# Recognition of a cupin barrel by a nanobody

The target is a Cupin 2 conserved barrel domain protein. Its site spans strands and loops, where histidines and prolines lie among charged and aliphatic side chains.

Target sequence: MTDTDQLATRTERRRLDDLEETPHAHVFDGEPRTVRLELAAGEGVPAHRHPERTIVCHVLKGTLEIRLGDEEYVLEAGELLKFDGRQEIAPEARTDATALLVLAPRADD

Starting nanobody (VHH) sequence: QVQLVESGGALVQPGGSLRLSCAASGFTIKYSDVRWYRQAPGKEREWVAGMVSIVDDTSYEDSVKGRFTISRDDARNTVYLQMNSLKPEDTAVYYCNVGSRGEYWGQGTQVTVSS

The predicted pose of the binder on its target:
């Protein structure tokens, strides 16, 4: 057994459609934090922040609106948005929507 | 019926400490995201702190970081906010918020920091 084998985390594979939890499903263990978000039309989460995170949101189905501070982004299936978690974040589904979220530790500029 | 009851708000002097509690009934907080918000007179409700269980993340608004600590006691079904080094700017009604989509809110508890 080499040091690399002891330091490497296990490779994980998931099928998103097999996950059962909503609105948030835990996709992988540990970093980077990976979550499947499912919201029904009209559902959202109250404005909040993730100050230690950089976030990638990839919309897989439907239409997801994300408010970032005073700006609003409407994402259709296939679109991605990368944003700083220090901003105020409020997602809301315009239709039933599914997105993949990756919440990575914020890197130095 | 879901109820969240905040308590512990008081009048304190600058530099003082308070511990807020939010007792939940009709809903089990064990796997829920838990958050605290506050609302000063004439202002919008703002996020203060959160424990987001799905990503095992605990975080704070910049102005309270290092002074406030969010925690929970799953056995008592209760969320806490320990507030140290209080400033007049911390004066607000404090609300706990729980649920996978943040769907449940308490009635609030008043914190007043004044000399």
């Amino acid at each position: 057994m080499t040091d690399t084998d002891q330091l490497a985390t296990r490779t994980e594979r998931r099928r998103l459609d097999d996950l059962e939890e909503t609105p948030h499903a835990h996709v992988f263990d540990g970093e980077p934090r990976t979550v499947r978000l499912e919201l029904a039309a009209g559902e959202g989460v109250p404005a909040h922040r993730h100050p230690e995170r950089t976030i990638v949101c990839h919309v897989l189905k439907g239409t997801l609106e994300i408010r970032l501070g005073d700006e609003e982004y409407v994402l259709e299936a296939g679109e991605l948005l990368k944003f700083d978690g220090r901003q105020e974040i409020a997602p809301e589904a315009r239709t039933d929507a599914t997105a993949l979220l990756v919440l990575a530790p914020r890197a130095d500029d | 019926q879901v109820q969240l009851v905040e308590s512990g708000g008081a009048l304190v002097q600058p530099g003082g400490s308070l511990r807020l509690s939010c007792a939940a009934s009709g809903f089990t907080i064990k796997y829920s995201d838990v958050r605290w918000y506050r609302q000063a007179p004439g202002k919008e409700r703002e996020w203060v702190a959160g424990m987001v269980s799905i990503v095992d993340d605990t975080s704070y608004e910049d102005s309270v970081k290092g002074r406030f600590t969010i925690s929970r006691d799953d056995a008592r079904n209760t969320v806490y906010l320990q507030m140290n080094s209080l400033k007049p700017e911390d004066t607000a009604v404090y609300y706990c918020n729980v649920g996978s989509r943040g769907e449940y809110w308490g009635q609030g508890t008043q914190v007043t920091v004044s000399s």

Numbering is sequential along each chain. All structures and binding outcomes here come from computation, and none has been measured. Each round makes replacements in the best binder so far, called the reference.

At the outset, the binder's CDR2 lies against target H24, H26, R33 and H50, while CDR3 meets target P23 and E43. CDR1 and framework residues cover the target loop from P46 to E52.

## Round 1: Y31K

Y31K, in CDR1, is predicted to be helpful. Neither tyrosine nor lysine holds a steady contact with the target at this stage, so the contacts do not explain the gain. The variant becomes the reference.

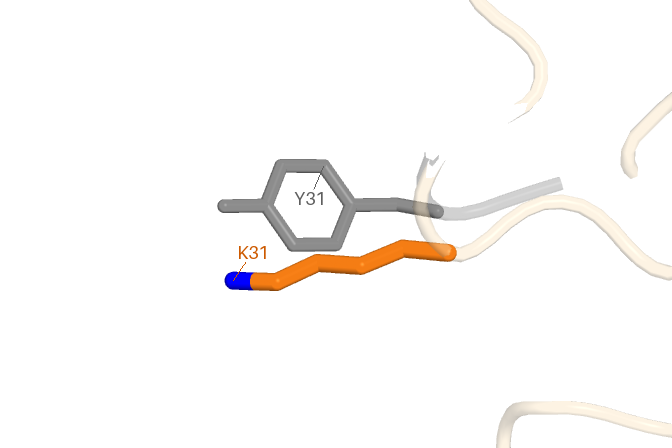
Y31K, with the old side chain gray and the new one orange; target residues, blue in close-ups, are too distant to appear here. Dashes in these pictures mark polar contacts in a single prediction; only those that persist from model to model count as bonds in the text.

## Round 2: V52A, D56G and S59R

The CDR2 replacements V52A, D56G and S59R are strongly disfavored by the calculation. In the reference, V52 rests on target H50, S59 rests on target P51, and D56 grazes target R33. The variant cannot be placed reliably. Shrinking one contact while enlarging another may spoil the fit to the loop, but no single replacement can be blamed.

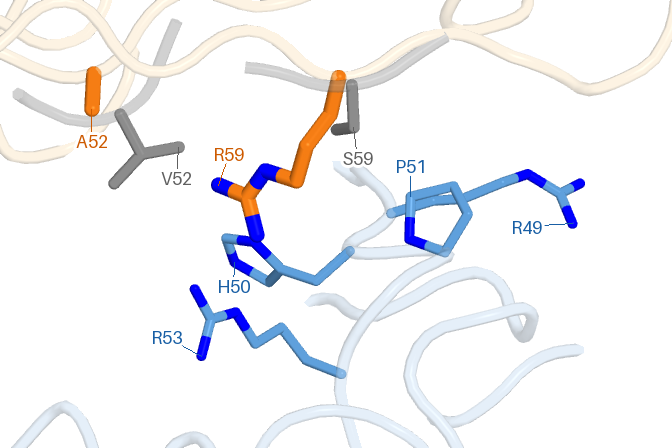
S59R and V52A, overlaid on the reference pose near target R49, H50, P51 and R53.

## Round 3: I54Q, S100A and R101K

Together, I54Q, S100A and R101K are predicted to diminish binding greatly. In CDR2, I54 spans target H24, A25, H26 and V35, whereas the more polar glutamine keeps only H26. In CDR3, A100 lacks the backbone hydrogen bond to target H24, although K101 preserves the salt bridge to target E43. Binder V55 also loses its hydrogen bond to target R33, suggesting a broad loosening.

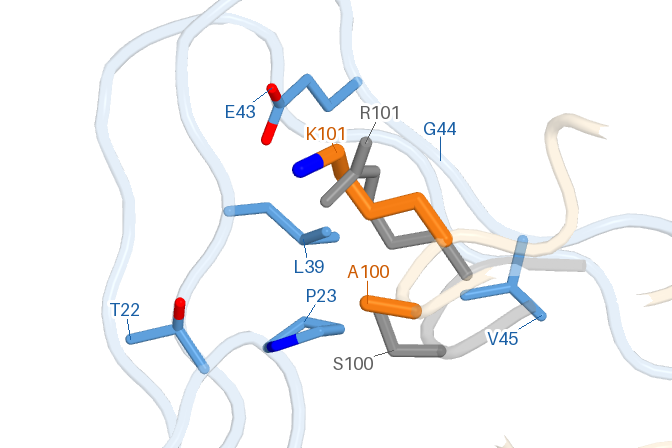
R101K and S100A beside target T22, P23, L39 and E43.

## Round 4: I54S, D57N and S100Y

The combination of I54S, D57N and S100Y is predicted to be very harmful. No dependable complex emerges. Serine removes the nonpolar bulk that I54 lays on the target strands, and asparagine neutralizes D57, which hydrogen-bonds to target H50. Tyrosine adds a large ring where S100 meets target P23 and H24. Any of these could contribute.

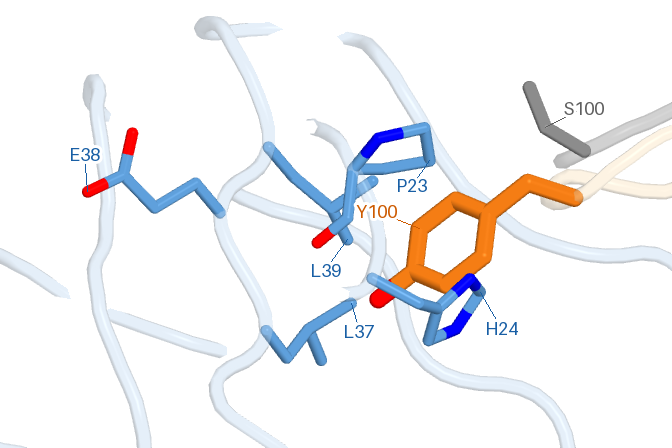
S100Y, overlaid on the reference pose near target P23, H24 and L39.

## Round 5: V55Y

V55Y, in CDR2, is strongly disfavored by the calculation. Valine lies against target R33 and forms a backbone hydrogen bond to it. Tyrosine reaches additionally to target H26 and V35, and bonds instead to the backbone of target T34. Meanwhile binder R35, V52 and I54 lose contact with target H48, H50 and A25, respectively. The ring seems to gain its contacts at its neighbors' expense.

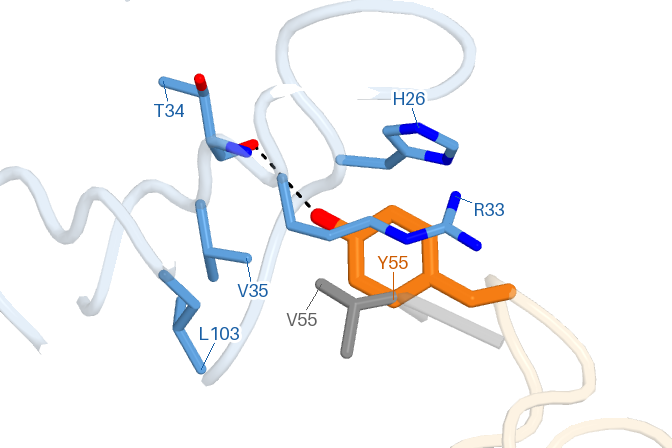
V55Y among target H26, R33, T34, V35 and L103.

## Round 6: G102Y

G102Y, in CDR3, is predicted to diminish binding sharply. The glycine only brushes target P46, yet the tyrosine variant has no reliable placement. There may be too little room for a ring, or the loop may need a backbone shape that glycine adopts most easily.

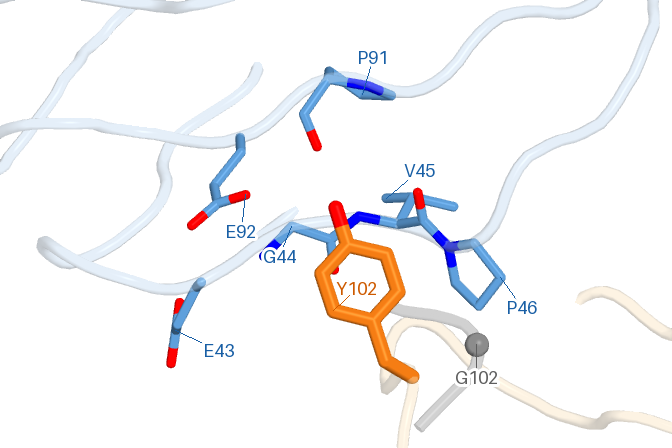
G102Y, overlaid on the reference pose near target E43, G44, V45 and P46.

## Round 7: R101S

R101S is predicted to be harmful. This CDR3 arginine lies along target P23, L39 and E43 and pairs with the glutamate's charge. Serine merely skims the area, so the cost probably reflects the loss of both packing and the salt bridge.

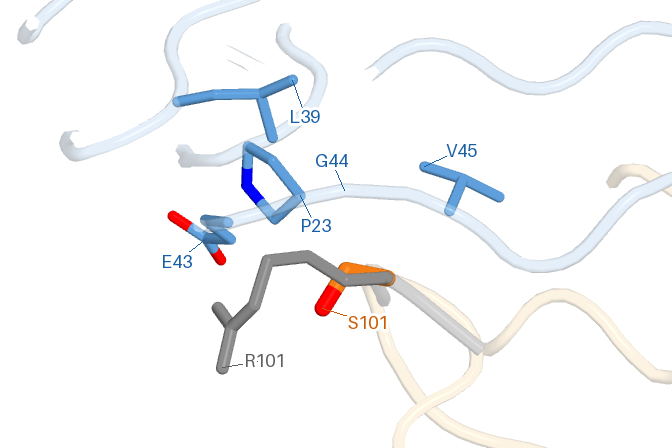
R101S opposite target P23, L39 and E43.

## Round 8: V52I, V55D and D56I

The calculation strongly disfavors V52I, V55D and D56I together. I52 adds target H24 to its contact with H50. D55 nearly lets go of target R33, while I56 takes over that backbone hydrogen bond and meets target H26 and V35. Binder I54 loses target A25 and H26. Moving the nonpolar side chain one place along CDR2 appears to seat the loop less well.

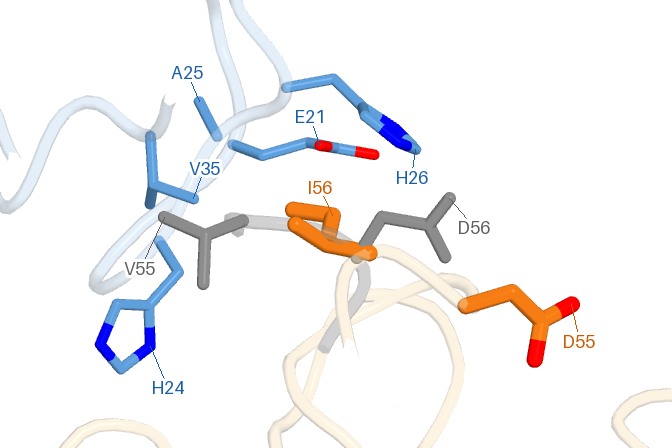
D56I and V55D near target H24, A25, H26 and V35, with the old binder overlaid on the new pose.

## Round 9: R35E

The CDR1 charge reversal R35E is predicted to be severely harmful. Arginine leans on target H48, whereas the glutamate variant yields no trustworthy complex. A shorter, negative side chain may suit this spot poorly, though length and charge cannot be separated here.

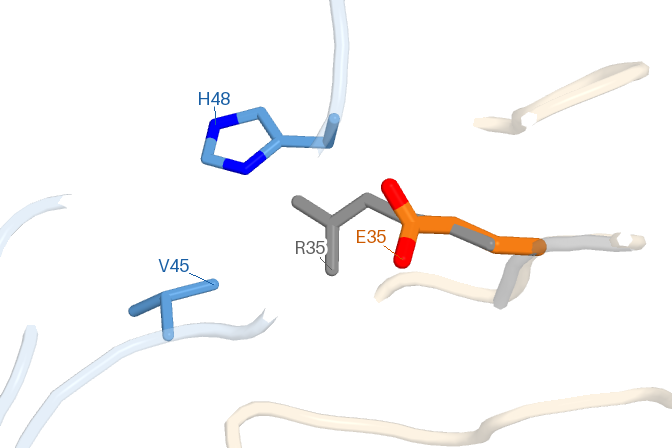
R35E, overlaid on the reference pose near target V45 and H48.

## Round 10: S59N

S59N, in CDR2, is predicted to diminish binding. Both side chains touch target P51, but their surroundings differ. Binder S53 gains a backbone hydrogen bond to target H26, and I54 trades target A25 for H50 and L103. Binder R35 and V52 lose their histidine contacts. The slightly larger amide may displace the loop.

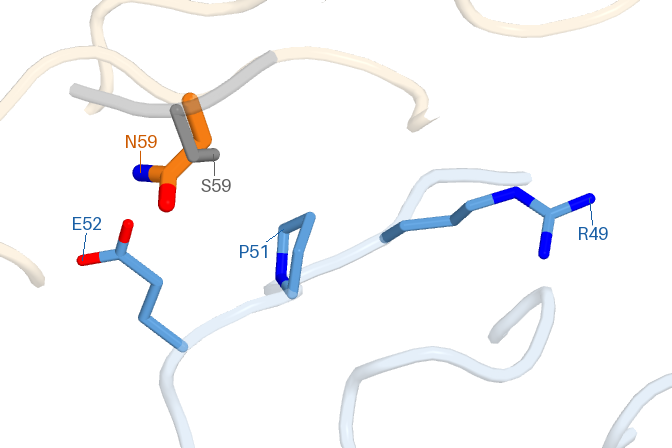
S59N beside target R49, P51 and E52.

## Round 11: R101W

R101W is heavily disfavored by the calculation. Tryptophan covers target P23, L39 and E43 and adds T22, but cannot form the salt bridge. Binder S100 also loses its backbone hydrogen bond to target H24. Since serine gives up the charge at less cost, the bulky indole may additionally disturb CDR3.

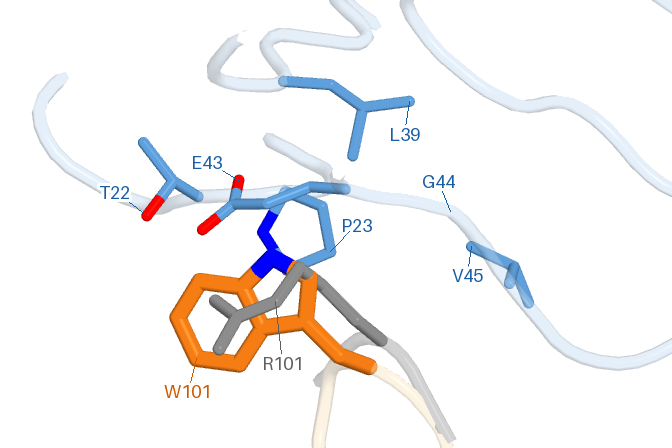
R101W against target T22, P23, L39 and E43.

## Round 12: R35S

R35S is predicted to be harmful. Serine gives up the contact with target H48, and the hydrogen bond from binder S100 to target H24 disappears too. Arginine may therefore help support CDR3. The penalty is milder than with glutamate, suggesting that negative charge adds its own cost.

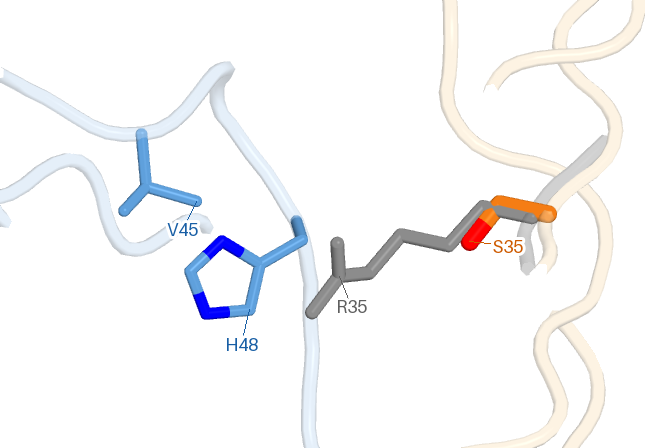
R35S near target V45 and H48.

## Round 13: D57Y

D57Y, in CDR2, is predicted to diminish binding greatly. Aspartate hydrogen-bonds to target H50 in a region flanked by target R33 and R53, which plausibly suits a small acid better than a neutral ring. The variant's position on the target is uncertain, and the reference still carries only Y31K.

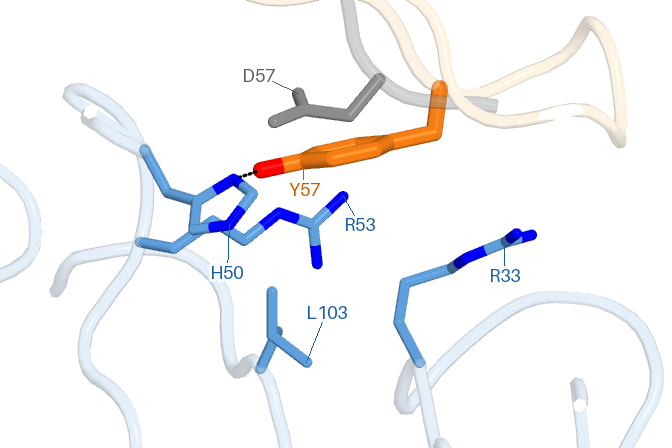
D57Y with target R33, H50, R53 and L103.

## Round 14: V52M, V55I and S100M

Together, V52M, V55I and S100M are predicted to boost binding. M52 reaches target H24 as well as H50. I55 keeps the backbone hydrogen bond to target R33 and extends to target L103. M100 stays on target P23 without the bond to H24, while binder I54 and S59 lose their packing against target V35 and P51, respectively.

Modest nonpolar growth in CDR2 may outweigh these losses, although no replacement is tested alone. All three enter the reference.

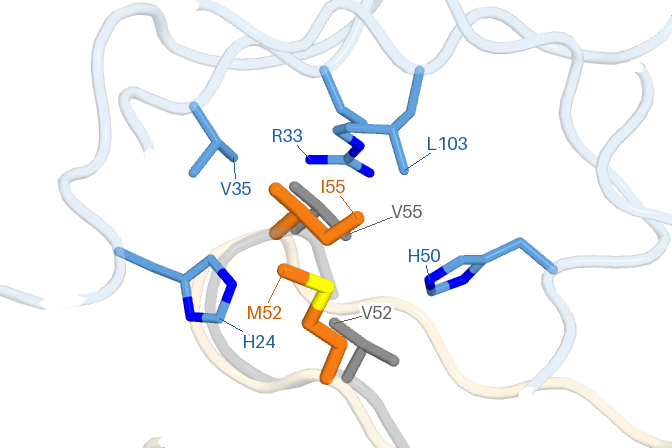
V55I and V52M among target H24, R33, V35, H50 and L103.

## Round 15: D33L, I54R and D57G

The set D33L, I54R and D57G is predicted to be very harmful. The modelling finds no convincing arrangement. Leucine replaces a CDR1 acid that grazes target H24, and arginine brings charge to where I54 fits against target H24, A25 and H26. Glycine removes the carboxylate that engages target H50 and R53. Their separate costs are unknown.

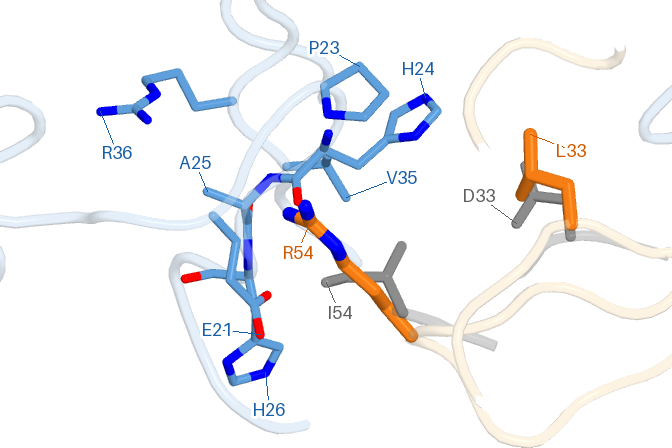
I54R and D33L, overlaid on the reference pose near target H24, A25, H26 and V35.

## Round 16: S32A, V34L and R101Y

S32A, V34L and R101Y are jointly favored by the calculation. Y101 leaves the arginine's patch around target E43, lies against target E21 and forms a hydrogen bond between its backbone and that of target T22. CDR1 positions 32 and 34 have no steady target contact before or after, but nearby K31 now meets target E21, and D33 packs against and hydrogen-bonds to target H24. Binder I55 and M100 lose target L103 and P23, respectively.

Unlike serine or tryptophan, tyrosine finds a different anchor, which may compensate for the salt bridge. That could depend on the CDR1 changes or on the altered reference. All three replacements are carried forward.

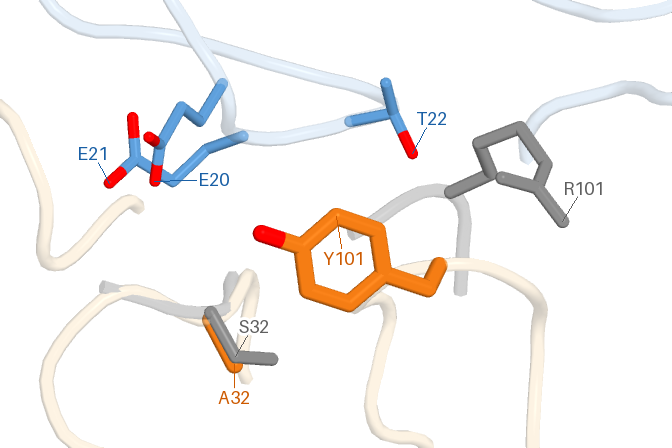
R101Y and S32A near target E20, E21 and T22, with the old binder overlaid on the new pose.

## Round 17: D33I, I54V and Y101K

In combination, D33I, I54V and Y101K are predicted to diminish binding sharply. I33 touches target H24 and H48 but loses the hydrogen bond to H24. V54 retains only target H24 from the isoleucine's broad patch. K101 restores the salt bridge to target E43, yet the binder shifts and framework Y37 loses its bond to the backbone of target A47. The recovered charge pair apparently cannot offset these changes, and the reference stands.

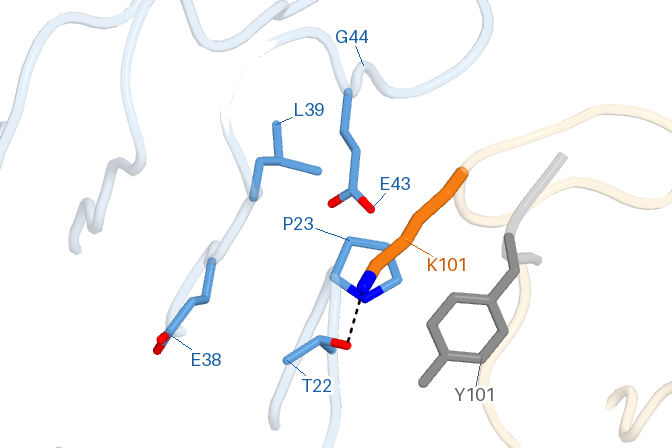
Y101K near target T22, P23 and E43, with the old binder overlaid on the new pose.

## The resulting design and the target's preferences

The best design is the round 16 reference, carrying Y31K, S32A, V34L, V52M, V55I, S100M and R101Y. The calculation strongly favors it over the start and models its interface with confidence.

Final sequence: QVQLVESGGALVQPGGSLRLSCAASGFTIKKADLRWYRQAPGKEREWVAGMMSIIDDTSYEDSVKGRFTISRDDARNTVYLQMNSLKPEDTAVYYCNVGMYGEYWGQGTQVTVSS

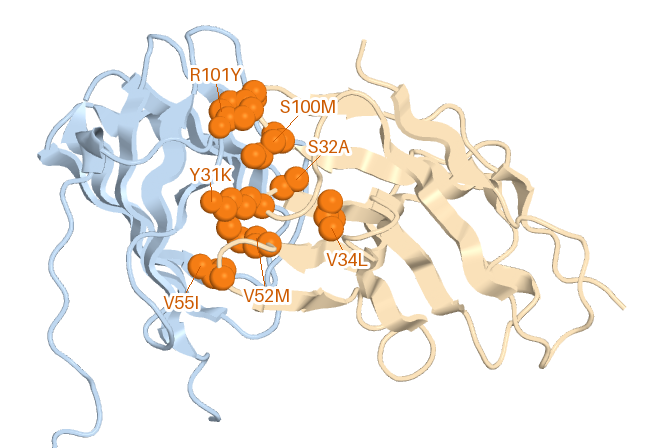
The final complex, with the target pale blue, the binder pale orange and side chains that differ from the start as orange spheres.

The predictions favor a binder with medium-sized nonpolar side chains in CDR2: M52 against target H24, V35 and H50, I54 across target H24 to H26 and V35, and I55 with its backbone bonded to target R33. Polar partners surround this center. Binder D33 hydrogen-bonds to target H24, while K31, D57 and K65 pair with target E21, R53 and E52, respectively. At binder position 101, arginine suits target E43, while tyrosine suits target E21 and T22 in the final setting.

The framework aromatics Y37, W47 and W105 cover the target loop from P46 to P51, though they are never varied. Beside them, the predictions favor keeping S59 and G102 small and retaining R35, even though it has no steady contact in the final model. They disfavor tyrosine at binder positions 55, 57 and 102, serine or tryptophan at 101, and every tested combination that replaces I54.